Stepwise mutation of a nanobody against a Lentilactobacillus kefiri RelE/ParE family toxin

Target, a type II toxin-antitoxin system toxin: MEKYELLYTDSFANSLDTFISDWKKLKLSQKKIDQYVQKIFELVHSLEYFSDRFADVTDLYQFDQRTRRILIGRQYAIMYRVDQKSRRVYVGSLVSQTQMNFKF

Starting nanobody, numbered sequentially along the chain: EVQLVESGGGLVQAGGSLRLSCAASGRTLSIVAIGWFRQAPGKERTFVARILWFADLTYYADSVKGRFTISRDNAKNTVYLQMNSLKPEDTAIYYCAASNGYNIEKGVDYWGQGTQVTVSS

Predicted complex (target, then binder):
């Protein structure tokens, strides 16, 4: 089983920080925020061994590089890209599922 | 891999304050959680506080809640532990710790060298 190194991009860091800040402004409880964030990292960590498991969305979002999407419930998604030569996964933006314009 | 370098330890009177720093270097893009553990004389290493590497989401041990504050400076790849209202029972070696996973208490992937904090009566 091939293990991939997970690398978190600035887009992921900024979007995660923004979503957490927004959830606090919406008065979500700490417990609920922790549950969302824990779920995010559980799904992302599965990519260490199962990097191809989620849908290719390159054409859907008109990306110039192969891009895959993890769906989180009905509300959110995480973009990621796989570099098979270096065995690296680059974790991109966390977005709303209704959002159609965003950077990786 | 990742190196963690603590600083800011020392001797302080009870009721005083101290600020610890932890500078991270190396492949920090893999870090998810970073924080502090401590080891009192003759005791096991115990969790103190953590913050997410990417976001201001903090968690504290009950024994330090309200007195200690963890924070981060993304530009410097540094996290801080502000320790206020210090008590003699806070005396310990404080270790910076980082994890590639969300739950740092389940497993620490990188440890610093430790910095001594001594709180006198």
């Amino acid at each position: 089983m091939e293990k991939y190194e997970l690398l978190y991009t600035d887009s992921f860091a900024n979007s995660l920080d923004t979503f957490i800040s927004d959830w606090k402004k919406l008065k979500l409880s700490q417990k609920k925020i922790d549950q969302y964030v824990q779920k995010i990292f559980e799904l992302v960590h599965s990519l260490e061994y199962f990097s191809d498991r989620f849908a290719d969305v390159t054409d859907l979002y008109q990306f110039d590089q192969r891009t895959r999407r993890i769906l989180i419930g009905r509300q959110y998604a995480i973009m990621y890209r796989v570099d098979q030569k270096s065995r690296r996964v680059y974790v991109g933006s966390l977005v709303s599922q209704t959002q159609m314009n965003f950077k990786f | 891999e990742v190196q963690l370098v603590e600083s800011g330890g020392g001797l302080v009177q009870a009721g005083g304050s101290l600020r610890l720093s932890c500078a991270a270097s190396g492949r920090t893009l893999s870090i998810v959680a970073i924080g502090w553990f401590r080891q009192a004389p003759g005791k096991e290493r115990t969790f103190v506080a953590r913050i997410l590497w990417f976001a201001d989401l903090t968690y504290y041990a009950d024994s330090v809640k309200g007195r200690f504050t963890i924070s981060r400076d993304n530009a410097k790849n540094t996290v801080y532990l502000q320790m206020n209202s210090l008590k003699p029972e806070d005396t310990a070696i404080y270790y910076c710790a980082a994890s590639n996973g969300y739950n740092i208490e389940k497993g620490v992937d990188y440890w610093g060298q430790g910095t001594q904090v001594t709180v006198s009566s």

All structures and changes in binding described here were predicted, not measured.

Step 1. The nanobody received V32S in CDR1 and L57M in CDR2. V32 had packed against target Y8 and F41, and L57 against target I20, I33 and V37. Placed in the starting design, the pair shifted predicted binding unfavorably. S32 made no steady contact, and the nanobody adopted a different pose, with M57 on target L6, Y8, F41, V44 and V91. Losing valine's hydrophobic contact may have loosened the original arrangement.

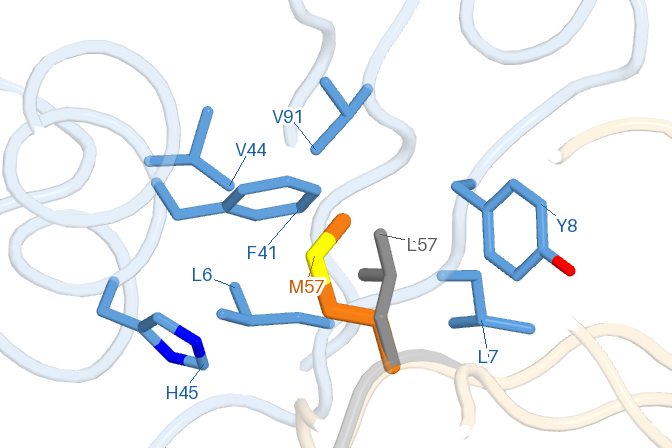
L57M near target L6, Y8, F41, V44 and V91, with the old binder laid onto the new pose (old side chain gray, new orange, target residues blue). Each close-up shows one of several predicted models, with close polar atoms joined by dashes; the text counts only contacts that most of the models share.

Step 2. V32P was combined with Y102W in CDR3. V32 had lain on target Y8 and F41, while Y102 had hydrogen-bonded to target D34 and packed on V37, Q38 and F41. The modelled complex seemed more loosely bound. P32 retained only F41, and W102 only Q38 and F41, suggesting that neither ring fitted as its predecessor had.

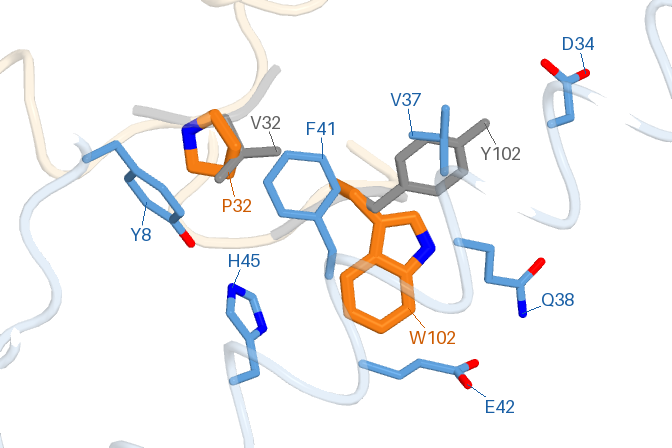
Y102W and V32P with target Y8, D34, V37, Q38 and F41.

Step 3. G101T added a side chain in CDR3, where glycine had only grazed target H45. The variant was predicted to bind about as well as the incumbent, which was retained. T101 packed against H45, but this contact alone apparently added little.

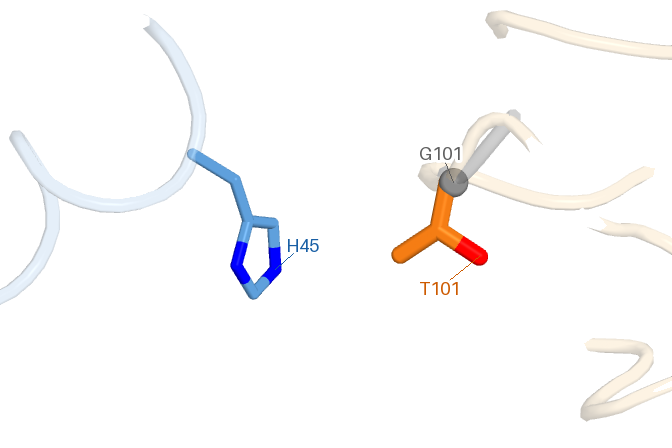
G101T beside target H45.

Step 4. S30T in CDR1 accompanied Y102F. S30 had brushed target L6 and Y8, and Y102 had directed its hydroxyl to target D34. Together they moved computed binding in the unfavorable direction. T30 lightly touched the target strand from E5 to Y8. F102 packed on target D34, V37, Q38 and F41 but could not form the hydrogen bond, a plausible cost that was not tested separately.

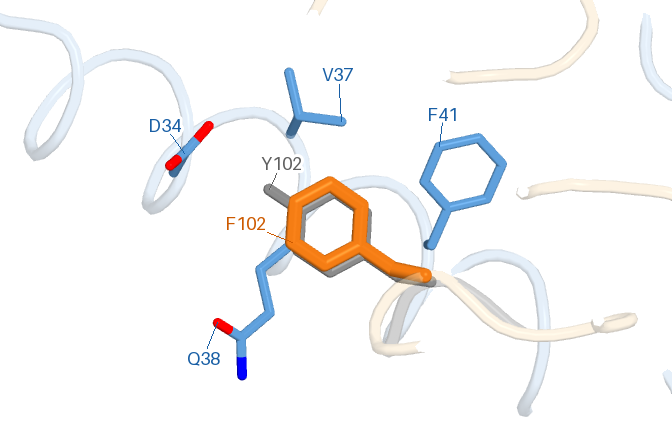
Y102F with target D34, V37, Q38 and F41.

Step 5. V32L and N100Q each lengthened a side chain. V32 had contacted target Y8 and F41, and N100, in CDR3, had formed a backbone hydrogen bond with target H45. The predicted complex appeared much more loosely bound. No reliable pose emerged, so crowding by either longer residue remained a conjecture.

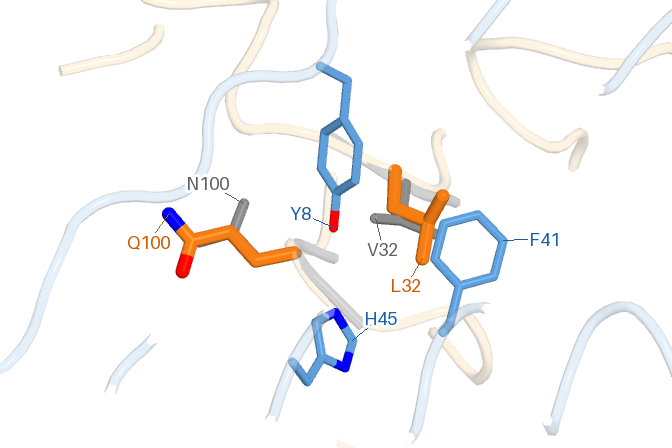
V32L and N100Q with target Y8, F41 and H45.

Step 6. N100H and G101R changed neighboring residues facing target H45, which N100 had held through a backbone hydrogen bond and G101 had scarcely reached. In the predictions this variant was the stronger binder, and it became the incumbent. H100 preserved the backbone bond. R101 packed on and hydrogen-bonded to H45 and formed a salt bridge with target E48. Reaching this acidic residue probably helped, although H100 may also have contributed.

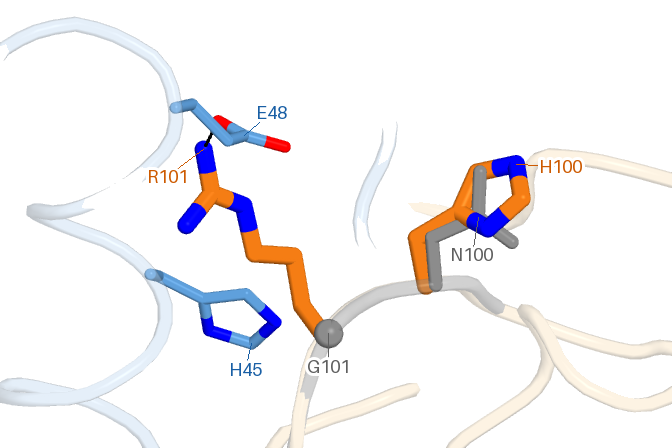
N100H and G101R with target H45 and E48.

Step 7. R27Q and L29F were made in CDR1. R27 had packed on target E5 and L7 and formed a salt bridge with E5, despite the nearby positive charge of target R88. L29 had shared a backbone-to-backbone hydrogen bond with target Y8. In the incumbent, these mutations were unfavorable for predicted binding. Q27 barely reached E5 and F29 only skimmed Y8, so the loop appeared to have lost its grip on the strand.

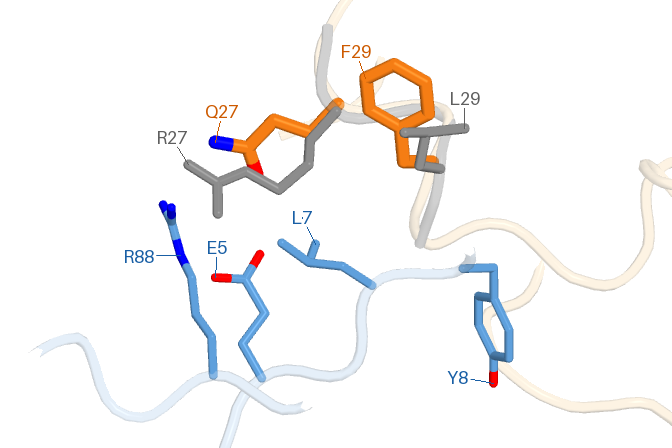
R27Q and L29F with target E5, L7, Y8 and R88.

Step 8. R101K was paired with Y102T. R101 had engaged target H45 and E48, and Y102 the helical face from target D34 to F41. With both, the modelled complex seemed far more loosely bound. K101 only packed on H45, T102 only on F41, and binder L57 lost target I20. Keeping a positive charge did not preserve the salt bridge, and threonine was probably too small to replace the aromatic ring.

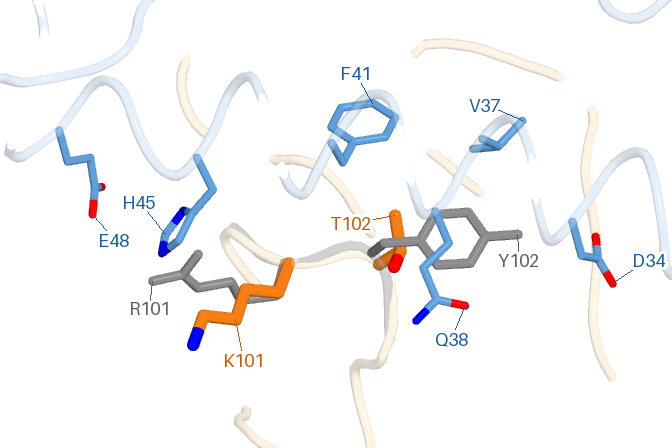
Y102T and R101K with target D34, V37, Q38, F41, H45 and E48.

Step 9. D56G and T58G removed side chains from CDR2. D56 had made backbone hydrogen bonds with target D17 and K24, and T58 had grazed target Q30. Versus the incumbent, the variant was computed to be the weaker binder. Neither glycine held a steady contact, binder L57 left target I33 and V37, and binder R27 stopped packing on target E5. Added flexibility may have unsettled the loop.

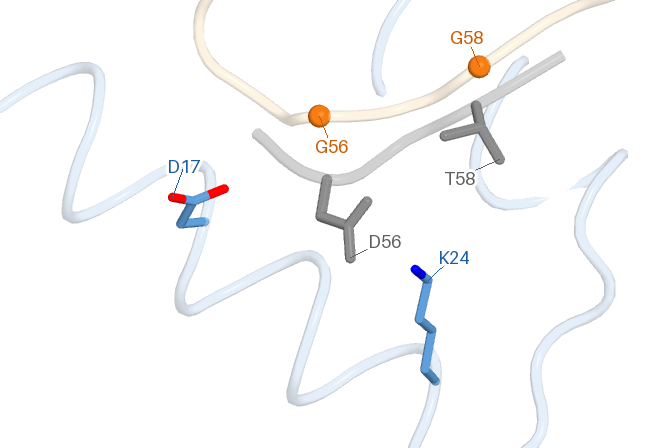
D56G and T58G with target D17 and K24.

Step 10. L29W was combined with F54Y in CDR2. L29 had bonded to the backbone of target Y8, and F54 had packed on target Y8 and A13. The pair shifted predicted binding unfavorably. W29 hydrogen-bonded to target E5 and packed on L7 but gave up the backbone bond, while Y54 kept the contacts of phenylalanine. Binder R27 and L57 lost packing on target E5 and I33, respectively. The bulkier residues may have displaced the loops.

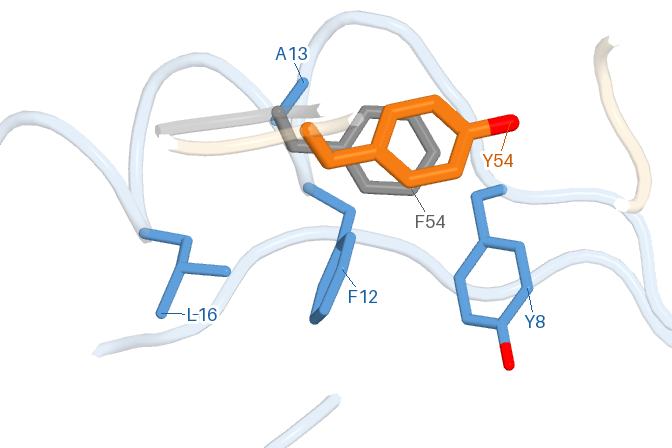
F54Y with target Y8, F12, A13 and L16.

Step 11. L29A and F54D altered the same positions, which had contacted the backbone of target Y8 and the Y8/A13 patch, respectively. The computed complex looked much more loosely bound. It could not be positioned with confidence. Burying a carboxylate against a hydrophobic surface is costly, which made D54 a likely cause, though A29 was not excluded.

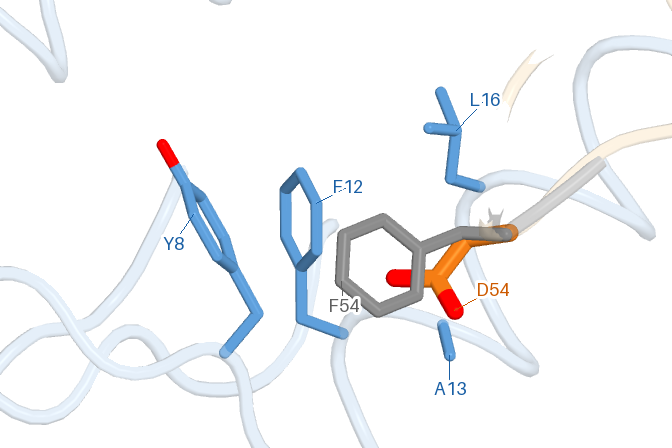
F54D, laid onto the earlier design's pose, with target Y8, F12, A13 and L16.

Step 12. A55L in CDR2 accompanied R101L. A55 had rested on target L16 and D17, and R101 had bonded to target H45 and E48. The variant was expected to bind more weakly than the incumbent. L55 packed on target L16 and I20, and L101 on H45 without any polar bond. Binder F54 gained target F41, but binder R27, D56 and L57 lost contacts with target E5, K24 and I20, respectively. The added hydrophobic packing apparently did not offset these losses.

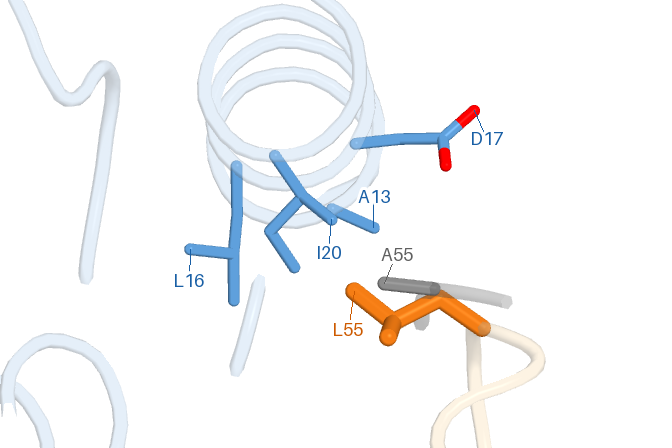
A55L with target A13, L16, D17 and I20.

Step 13. R101Y alone replaced the arginine that had engaged target H45 and E48. It left predicted binding about where it was, and arginine was retained. Y101 packed on H45 and hydrogen-bonded to E48, suggesting that a long side chain able to donate a hydrogen bond could serve without a positive charge.

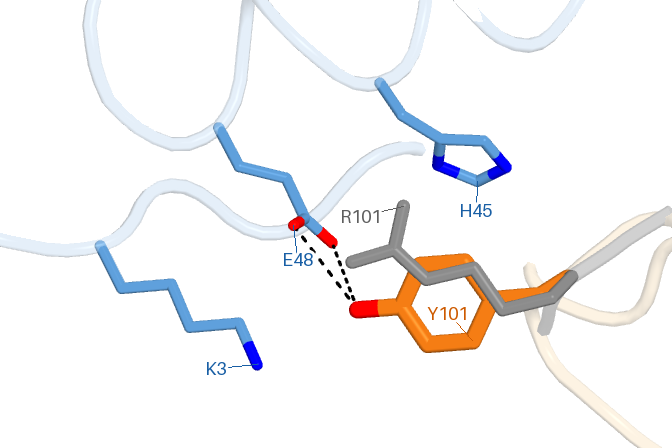
R101Y with target H45 and E48.

Step 14. F54L and L57F exchanged residue types within CDR2. F54 had packed on target Y8 and A13, and L57 on target I20, I33 and V37. The modelled complex seemed more tightly bound, and both mutations were carried forward. L54 contacted target Y8, F12, A13 and F41, while F57 lay on I20, Q30, I33 and D34. Binder Y102 gained packing on D34, although binder R27 lost packing on target E5 and binder D56 its bond to target K24. Branched leucine may have fitted better among the aromatic residues, and the flat ring along the helices, but their contributions were not separated.

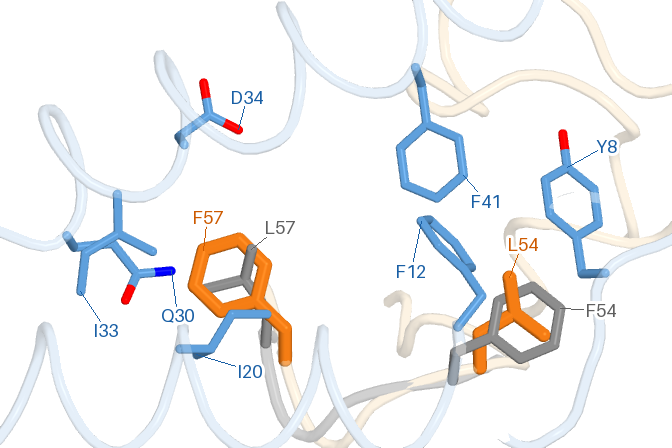
L57F and F54L with target Y8, F12, I20, Q30, I33, D34 and F41.

Step 15. D56K reversed the charge of a residue that had made a backbone hydrogen bond with target D17. Relative to the incumbent, it was predicted to be the weaker binder. K56 kept that bond and formed no salt bridge with D17. The contacts did not explain the decline.

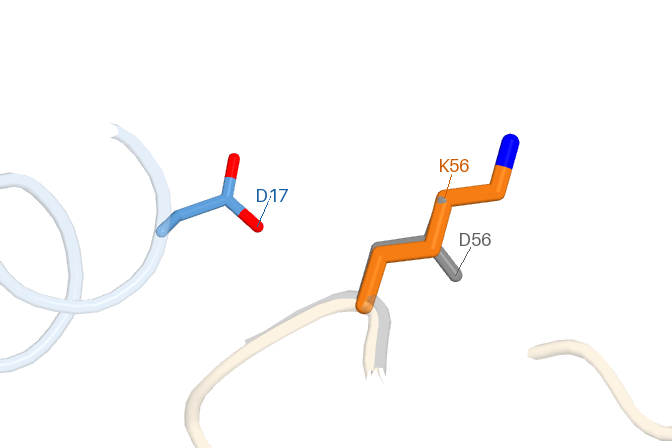
D56K beside target D17.

Step 16. V32K replaced the valine lying against target Y8 and F41. In the incumbent, it shifted computed binding very unfavorably. No dependable pose was obtained, probably because a long, charged side chain could not be accommodated at this compact hydrophobic contact.

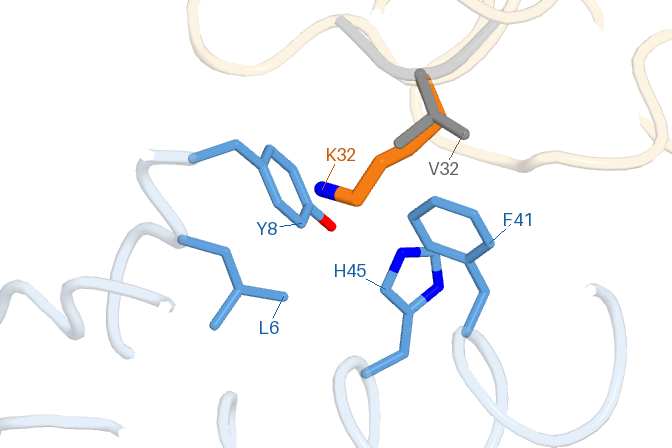
V32K, laid onto the earlier design's pose, with target L6, Y8, F41 and H45.

Step 17. L29N changed the residue whose backbone had paired with that of target Y8. The predicted complex seemed more tightly bound, and the variant became the incumbent. N29 kept the backbone bond and packed on target L7. Binder R27 also packed on L7, and binder D56 regained its bond to target K24. A compact, neutral amide may have let CDR1 settle closer to the strand.

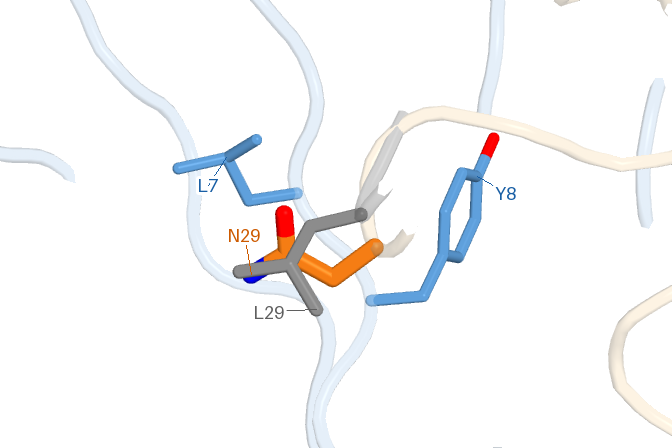
L29N with target L7 and Y8.

Step 18. N29D was combined with R101S. N29 had contacted target L7 and Y8, and R101 had packed on target H45 and formed a salt bridge with E48. Versus the incumbent, the variant was predicted to be much the weaker binder. D29 kept the backbone bond but lost L7, and S101 hardly touched H45. Serine was too short to reach E48, and aspartate may have been disfavored near the acidic target E5.

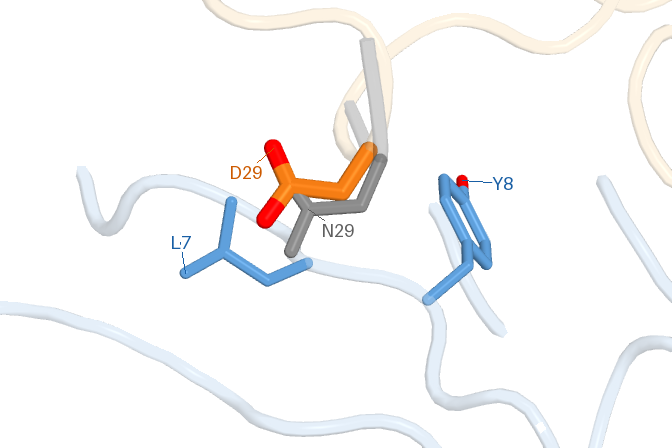
N29D with target L7 and Y8.

Step 19. R27D was paired with the reversion H100N. R27 had formed a salt bridge with target E5 and packed on L7, near R88, and H100 had made a backbone hydrogen bond with target H45. The pair shifted modelled binding unfavorably. N100 kept its bond, but D27 made no steady contact. Binder N29 lost target L7 and Y8, and binder D56 lost target K24. Repulsion from E5 may have outweighed any attraction to R88.

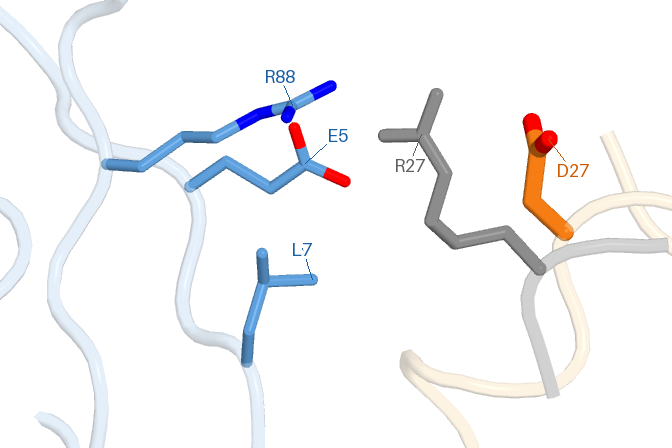
R27D with target E5, L7 and R88.

The best design was that of step 17, carrying L29N, F54L, L57F, N100H and G101R. It had a confidently modelled interface and was predicted to bind far better than the starting nanobody.

Final sequence: EVQLVESGGGLVQAGGSLRLSCAASGRTNSIVAIGWFRQAPGKERTFVARILWLADFTYYADSVKGRFTISRDNAKNTVYLQMNSLKPEDTAIYYCAASHRYNIEKGVDYWGQGTQVTVSS

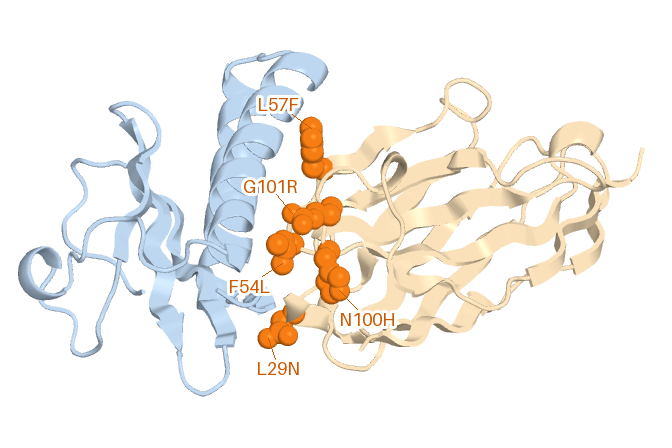
The final complex, with the target pale blue, the binder pale orange and side chains that differ from the start as orange spheres.

Overall, the predictions favored a hydrophobic center flanked by polar contacts. At the center, they favored a small valine at binder position 32 against target Y8 and F41, leucine at 54 among target Y8, F12, A13 and F41, and phenylalanine at 57 on target I20 and I33. Tyrosine at 102 provided both a ring for target V37, Q38 and F41 and a hydroxyl for D34. Along the target strand, arginine at 27 paired with E5, and asparagine at 29 packed on L7 while bonding to the Y8 backbone. At target H45 and E48, the predictions favored histidine at 100 together with a long hydrogen-bond donor at 101, either arginine or tyrosine.

The predictions disfavored lysine at binder positions 32 and 56. They also disfavored, on the less direct evidence of paired mutations, acidic residues at 27, 29 or 54, large aromatics at 29, glycines at 56 and 58, and replacement of V32 or Y102.